Scientist: The target is a GNAT family N-acetyltransferase from the Bacteroidota/Chlorobiota group: MTIRQATVADYDRIAQLFRNTILNVNIRHYSPEQVKVWSERVKDTPRWLRKITDQYFLLVEDGDELQGMGSITPDGYLDMMYVSHLHQGKGIARMLVEKLEAFARKREVSLIRVDVSLTARPFFERMGFRIVRPQKVEMDGLIFDNFVMEKQL

The starting binder is a nanobody, numbered sequentially along the chain: EVQLVESGGGTVQPGGSLRLSCEVSGTIFRIYFMGWDRQAPGKQRELVATIADDGTKIYADSVKGRFAISRDKDKNTVYLEMNNLKPEDTAVYYCDVYARLPGGTKGTPSWGQGTQVTVSS

Predicted structure:
């Protein structure tokens, strides 16, 4: 199991992980229509290439298998956190958060902010994030409940 | 400060070919990736193809095997060879670039004016 920074060459594998995690994990808390709409957001390829280019974007791999990904902007917005439904409970999300927090500390960022799904909320609470407020996000006419969470470093 | 000039559009019959080109100029520190989007009447703009500074090429599924993207690094010019054109390829094609400008800390997107491609029966 290795952790490395993503490049744009990883886009197809990143997109597949994003879709598969949403369809197989987030379905626990979101409707089939919601997970379909959410999973299709990765089709905005230019936007995702910009995320990979501009953010500290980490991949967790074992051989050729991409098991998880996480990313943070230079100013402390934790944008991506997805772990394969086949590799849950292996501490992958914890490893990613710890690396992203270390990056933020090196940049002297004092506050990490994250938009957290209903599915991911318990994990972020265990990692020391607190809820700032619940929120509703609209995608393609559908409303998604989630949480604004943050962690003081 | 980035300028993009597209050329090569036009009208062709189904099965025909066109080659688009886009020359990128201006004061640029680094080009991260460049390529082509398109927008057909009544539809959202979509990615067609992009090429990254490391040579990685990404294509929309609808054009794989028919379109080829390439880049001349000496001239900052990107090309799109479009073969076996279909009526559903009719659109305005926009050159795009994601580049870091001098003094910038992240990329800045830029788009050209677009060039019309029409595939008519």
């Amino acid at each position: 199991m290795t952790i490395r920074q993503a490049t744009v060459a990883d886009y197809d594998r990143i997109a597949q992980l994003f879709r598969n995690t949403i369809l197989n994990v987030n379905i626990r808390h979101y409707s089939p229509e919601q997970v379909k709409v959410w999973s299709e957001r990765v089709k905005d390829t230019p936007r995702w290439l910009r995320k990979i280019t501009d953010q500290y974007f980490l991949l967790v791999e074992d051989g050729d298998e991409l098991q998880g990904m996480g990313s943070i902007t230079p100013d402390g917005y934790l944008d991506m956190m997805y772990v394969s439904h086949l590799h849950q409970g292996k501490g992958i999300a914890r490893m990613l958060v710890e690396k992203l927090e270390a990056f933020a500390r090196k940049r002297e960022v004092s506050l990490i902010r994250v938009d957290v799904s209903l599915t991911a909320r318990p994990f972020f609470e265990r990692m020391g994030f607190r809820i700032v407020r619940p929120q509703k996000v609209e995608m393609d006419g559908l409303i998604f409940d989630n949480f604004v969470m943050e962690k003081q470093l | 400060e980035v300028q993009l000039v597209e050329s090569g559009g036009g009208t062709v019959q189904p099965g025909g070919s066109l080659r688009l080109s886009c020359e990128v100029s201006g004061t640029i520190f680094r080009i991260y990736f460049m390529g082509w989007d398109r927008q057909a009447p009544g539809k959202q703009r979509e990615l067609v193809a992009t090429i990254a500074d490391d040579g990685t090429k990404i294509y929309a599924d609808s054009v794989k095997g028919r379109f080829a993207i390439s880049r001349d690094k000496d001239k900052n010019t990107v090309y799109l060879e479009m073969n076996n054109l279909k009526p559903e390829d009719t659109a305005v094609y926009y050159c795009d670039v994601y580049a870091r400008l001098p003094g910038g800390t992240k990329g800045t997107p830029s788009w050209g004016q677009g060039t019309q491609v029409t595939v008519s029966s």

Where does it sit?

Colleague: On a mostly helical patch, around target residues Val8 to Asp12 and Thr45 to Asp54. None of these binders has been made or assayed, so structures and outcomes alike are predictions. Each variant is compared with the template, the best design so far.

Scientist: What about Ala52Val and Thr56Ser in CDR2, with Tyr98Leu and Lys106His in CDR3?

Colleague: Ala52 touches target Val8, and Thr56 touches target Val8 and Ala9. Tyr98 lies against target Arg50, Thr53 and Asp54, hydrogen-bonding to Asp54, which Lys106 also meets. The variant ranks far lower, with no reliable placement. Losing the tyrosine may matter, but no mutation is isolated.

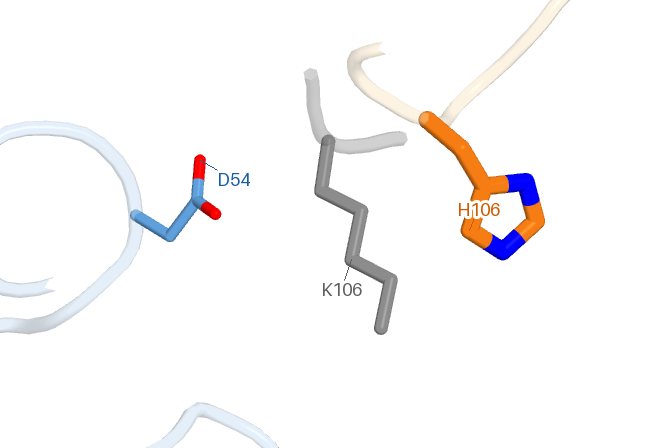
Lys106His overlaid on the template's pose near target Asp54, with the old side chain gray, the new orange and target residues blue. Here and below, any dashes link polar atoms that lie close in one sampled model; the text goes by what most predictions agree on, which may be fewer bonds.

Scientist: And Tyr32Arg, Ile58Tyr, Ala99Ile and Gly104Ala?

Colleague: Tyr32 in CDR1 touches target Thr53, and Ile58 in CDR2 touches target Tyr11 and Leu49. The CDR3 pair makes no consistent contact. Predicted affinity is higher, and this becomes the template. Arg32 still touches Thr53, hydrogen-bonds to its backbone and forms a salt bridge with target Asp54. Tyr58 additionally reaches target Thr45, while Ile99 and Ala104 remain uninvolved. Binder Thr56 shifts to target Thr7, and binder Gly107 loses a backbone hydrogen bond to target Asp54. Charge pairing and broader packing plausibly help, though the credit belongs to the set.

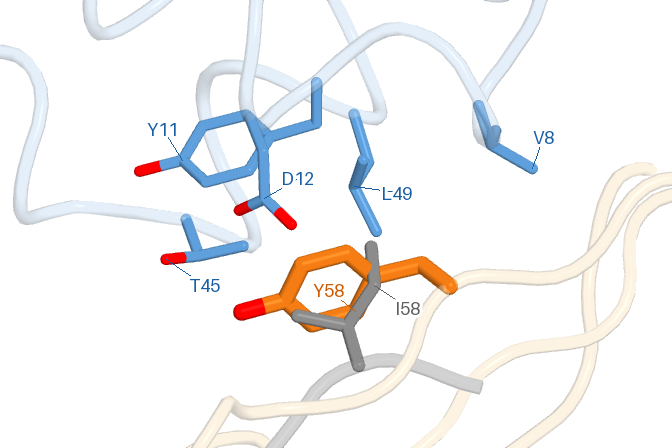
Ile58Tyr with target Tyr11, Thr45 and Leu49.

Scientist: What does Tyr98Met do alone?

Colleague: Tyr98 rests against target Arg50 and hydrogen-bonds to target Asp54. With methionine, predicted affinity is far lower and no dependable pose emerges. A flexible chain probably cannot replace the flat ring and its hydroxyl.

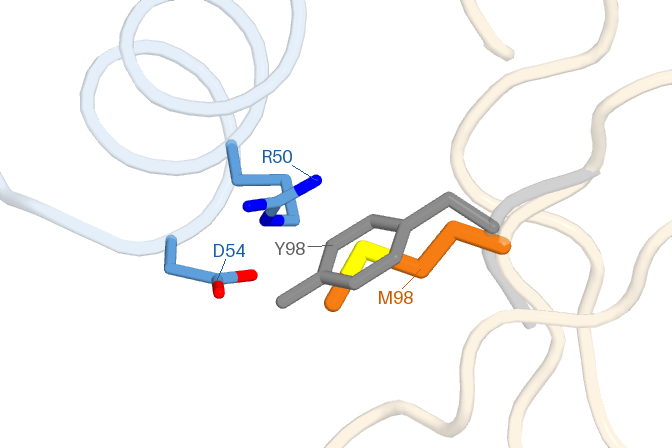
Tyr98Met overlaid on the template's pose, beside target Arg50 and Asp54.

Scientist: How about Arg32Thr, Phe33Gln, Thr50Trp and Gly107Leu?

Colleague: Arg32 pairs with target Asp54, which Gly107 in CDR3 grazes. Phe33 in CDR1 covers target Leu49, Arg50 and Thr53, and Thr50 in CDR2 also meets Leu49. This ranks far lower, without a convincing pose. The lost charge or crowding by tryptophan could be responsible, but the effects cannot be separated.

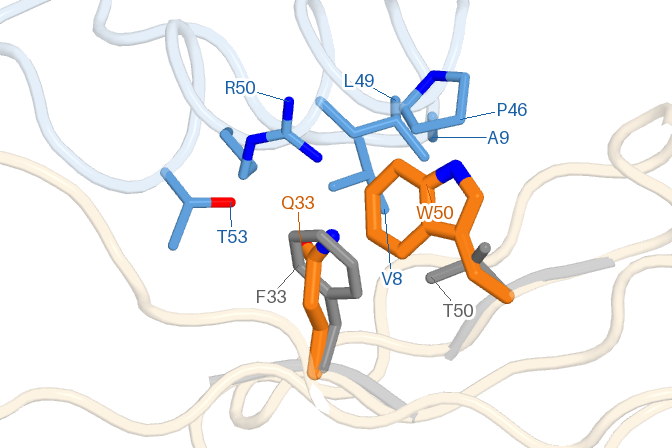
Phe33Gln and Thr50Trp overlaid on the template's pose, near target Leu49, Arg50 and Thr53.

Scientist: And Thr56Ser by itself?

Colleague: Thr56 touches Thr7, in a target loop. Serine ranks higher and is carried forward. It touches the same residue, so the contacts don't explain the gain. Perhaps dropping the methyl group eases the fit.

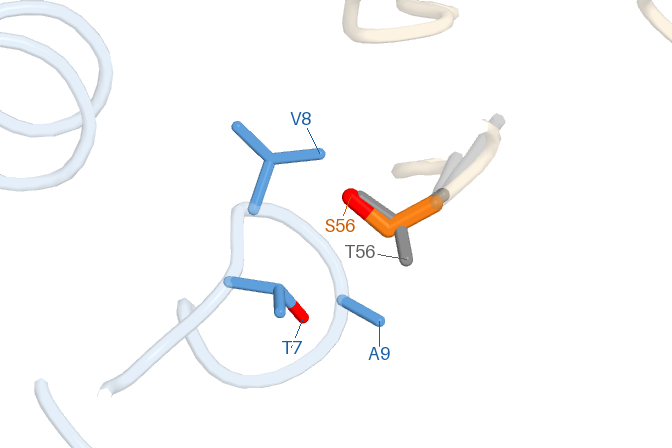
Thr56Ser beside target Thr7, Val8 and Ala9.

Scientist: What happens with Ser56Gly?

Colleague: That removes the side chain resting on target Thr7. Predicted affinity is lower, so serine stays. Glycine only brushes target Val8 and Ala9, while the binder's own Asp54 now meets Thr7. Glycine may offer too little surface or loosen the loop.

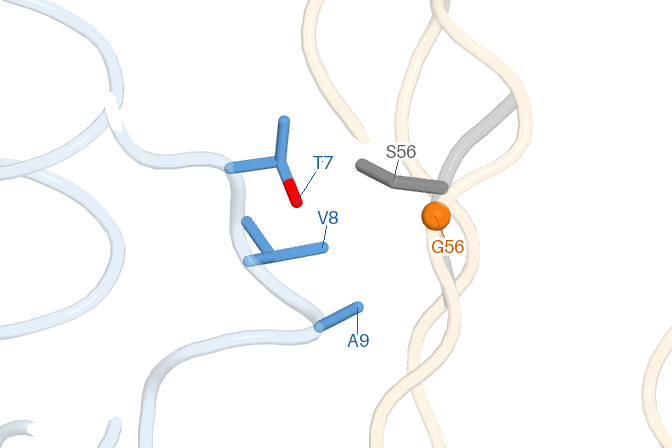
Ser56Gly beside target Thr7, Val8 and Ala9.

Scientist: And Ser56Lys?

Colleague: Here the serine against target Thr7 gives way to a long, positive side chain. The variant ranks far lower and cannot be placed reliably. Lysine may be too large here, or its charge may be unsuitable.

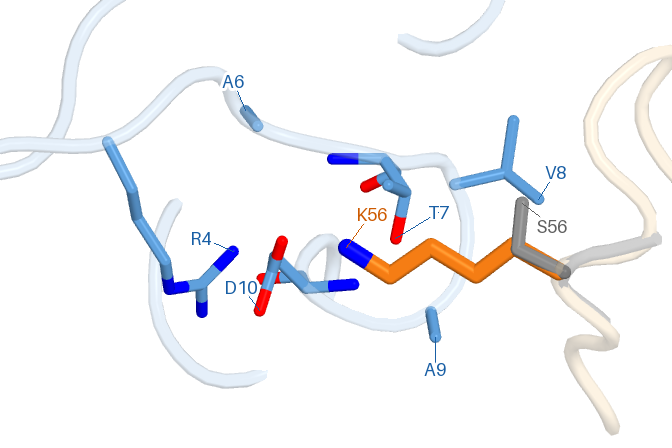
Ser56Lys overlaid on the template's pose, near target Arg4, Thr7 and Asp10.

Scientist: What of Phe33Asn, Lys57Tyr, Tyr58Gly and Tyr98Phe?

Colleague: Phe33 covers target Leu49, Arg50 and Thr53, and Lys57 in CDR2 skims target Val8 and Ala9. Tyr58 meets target Tyr11 and Thr45, and Tyr98 hydrogen-bonds to target Asp54. Predicted affinity is far lower, and the pose is uncertain. Removing the rings at 33 and 58 along with the hydroxyl at 98 probably costs too much, though each one's share is unknown.

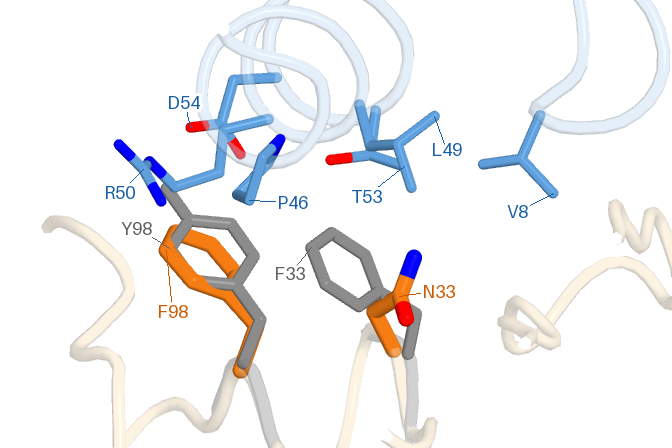
Phe33Asn and Tyr98Phe overlaid on the template's pose, near target Leu49, Arg50 and Asp54.

Scientist: How does Tyr98Ile fare?

Colleague: It replaces the ring lying against target Arg50 and Asp54, and ranks far lower, with no trustworthy pose. Like methionine, isoleucine is hydrophobic but cannot donate a side-chain hydrogen bond, suggesting that nonpolar bulk is insufficient.

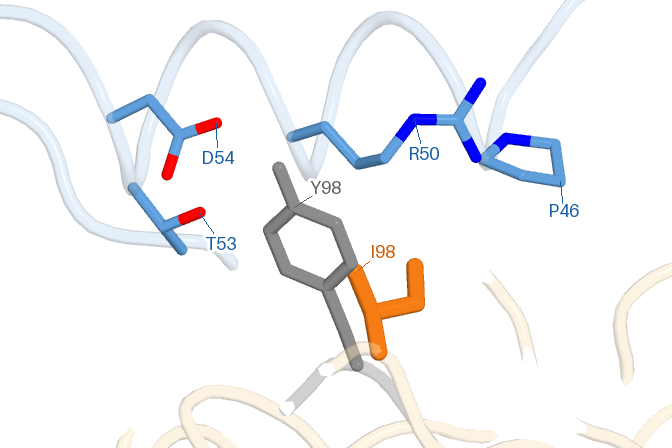
Tyr98Ile overlaid on the template's pose, near target Arg50, Thr53 and Asp54.

Scientist: And Phe33Trp?

Colleague: Phe33 sits on the target helix at Leu49, Arg50 and Thr53. Tryptophan gives far lower predicted affinity. The binder shifts, Trp33 finds no lasting contact, Arg32 loses its hydrogen bond to target Thr53, and Ser56 leaves target Thr7. The larger ring probably doesn't fit.

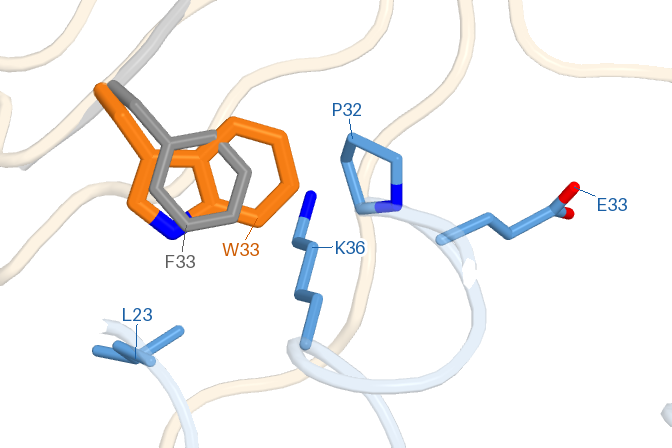
Phe33Trp with the old binder overlaid on the new pose, showing target Leu23, Pro32, Glu33 and Lys36.

Scientist: What about Thr50Val?

Colleague: Thr50 leans on target Leu49. The variant ranks higher and becomes the template. Valine keeps that contact and a similar shape, with a methyl replacing the hydroxyl, which likely suits the nonpolar leucine better.

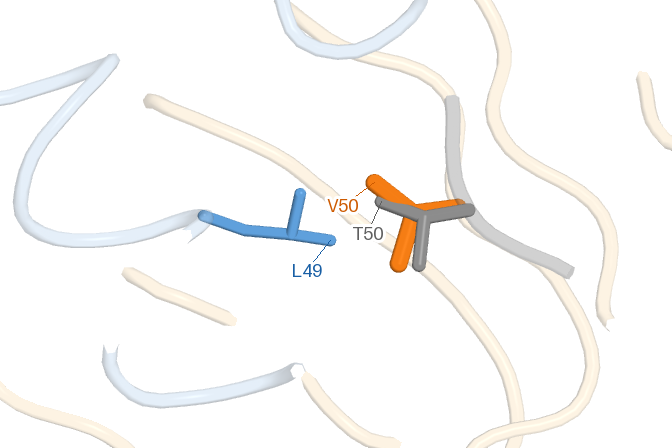
Thr50Val beside target Leu49.

Scientist: And Phe33Gln alone?

Colleague: That removes the ring over target Leu49, Arg50 and Thr53. Predicted affinity is about unchanged, and the template keeps phenylalanine. Glutamine still touches Leu49 and hydrogen-bonds to its backbone and to Thr53, apparently offsetting the lost packing. This suggests it was not the main problem in the earlier combination, although the template differs.

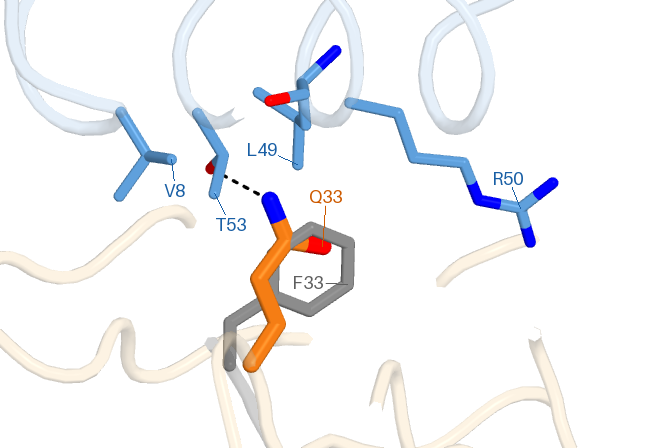
Phe33Gln with target Leu49, Arg50 and Thr53.

Scientist: What does Arg32Lys do?

Colleague: Arg32 touches target Thr53, bonds to its backbone and pairs with target Asp54. Lysine ranks about the same, so arginine stays. Both the hydrogen bond and the salt bridge persist, suggesting that either long, positive side chain serves.

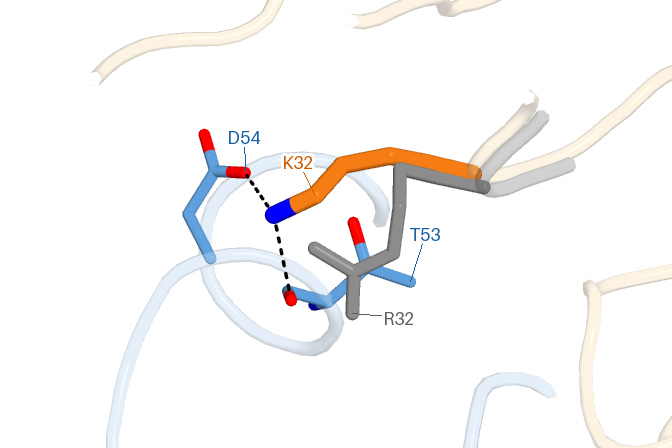
Arg32Lys with target Thr53 and Asp54.

Scientist: How about Arg32Leu, Ser56Thr, Tyr58Ile and Thr105Ser?

Colleague: Arg32 engages target Thr53 and Asp54, Ser56 meets target Thr7, and Tyr58 spans target Tyr11, Thr45 and Leu49. Thr105 in CDR3 has no stable contact. The variant ranks far lower. Leu32 only touches Thr53, Thr56 moves to target Val8 and Ala9, Ile58 misses Thr45, and Ser105 stays uninvolved. Target Asp12 loses its salt bridge with binder Lys64, though also its like-charge approach to binder Asp61. Several losses probably add up.

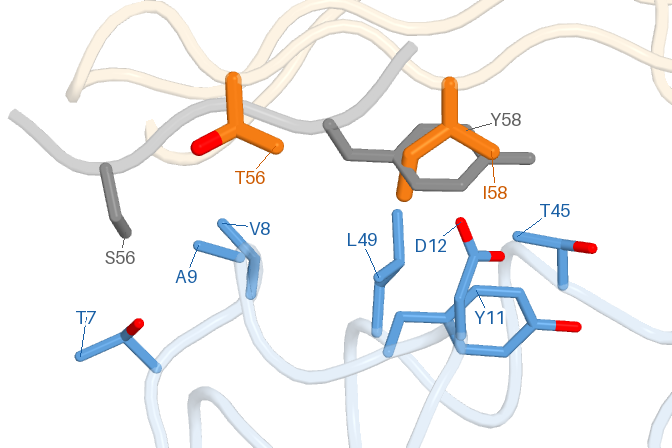
Tyr58Ile and Ser56Thr with target Thr7, Val8, Tyr11, Thr45 and Leu49.

Scientist: And Val50Phe, Ala52Gly, Lys57His and Tyr58Gly, all in CDR2?

Colleague: Val50 touches target Leu49, Ala52 touches target Val8, and Lys57 grazes target Val8 and Ala9. Tyr58 covers target Tyr11, Thr45 and Leu49. Predicted affinity is far lower, with no settled pose. Crowding at 50 and lost packing from the glycines are plausible causes, neither isolated.

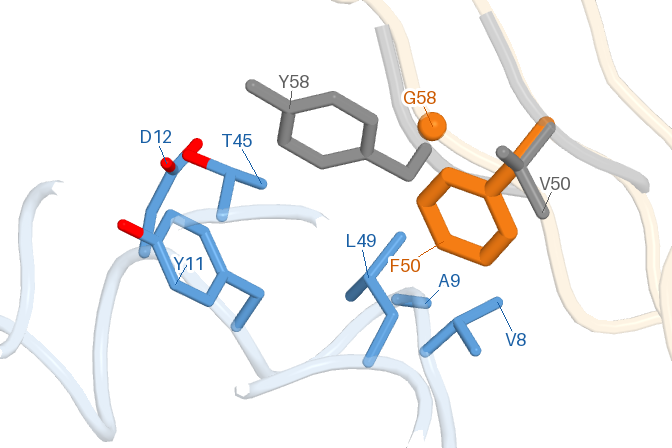
Tyr58Gly and Val50Phe overlaid on the template's pose, near target Tyr11, Thr45 and Leu49.

Scientist: Which design ranks highest overall?

Colleague: The one carrying Tyr32Arg, Thr50Val, Thr56Ser, Ile58Tyr, Ala99Ile and Gly104Ala. It ranks far higher than the start, with a confidently predicted interface: EVQLVESGGGTVQPGGSLRLSCEVSGTIFRIRFMGWDRQAPGKQRELVAVIADDGSKYYADSVKGRFAISRDKDKNTVYLEMNNLKPEDTAVYYCDVYIRLPGATKGTPSWGQGTQVTVSS

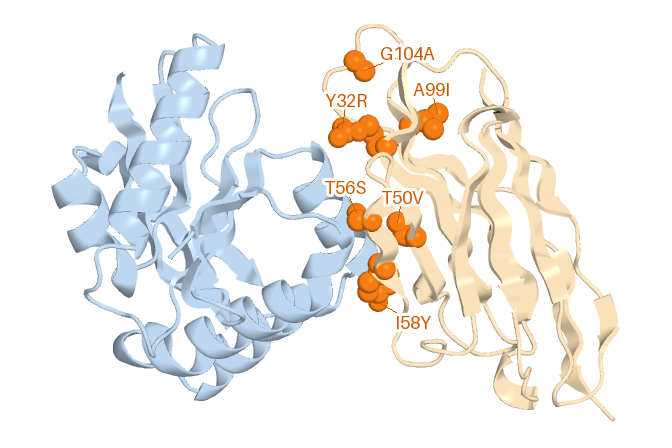
The final complex, with the target pale blue, the binder pale orange and side chains that differ from the start as orange spheres.

Scientist: So what does this target want from a binder?

Colleague: The predictions favor meeting target Asp54 with arginine or lysine at binder position 32 and tyrosine at 98, whose ring also rests on target Arg50. Around target Leu49, they favor phenylalanine or glutamine at 33 and a small, nonpolar valine at 50. Tyrosine at 58 reaches target Tyr11 and Thr45, though its support comes only from combined mutations. Beside target Thr7, serine at 56 ranks above threonine, glycine and lysine. The binder's Ala52 and framework Leu47 add packing, and its Lys64 pairs with target Asp12.

The predictions argue against methionine or isoleucine at 98, tryptophan at 33 and lysine at 56. Large aromatics at 50 and glycine at 58 also look risky, but appear only alongside other mutations.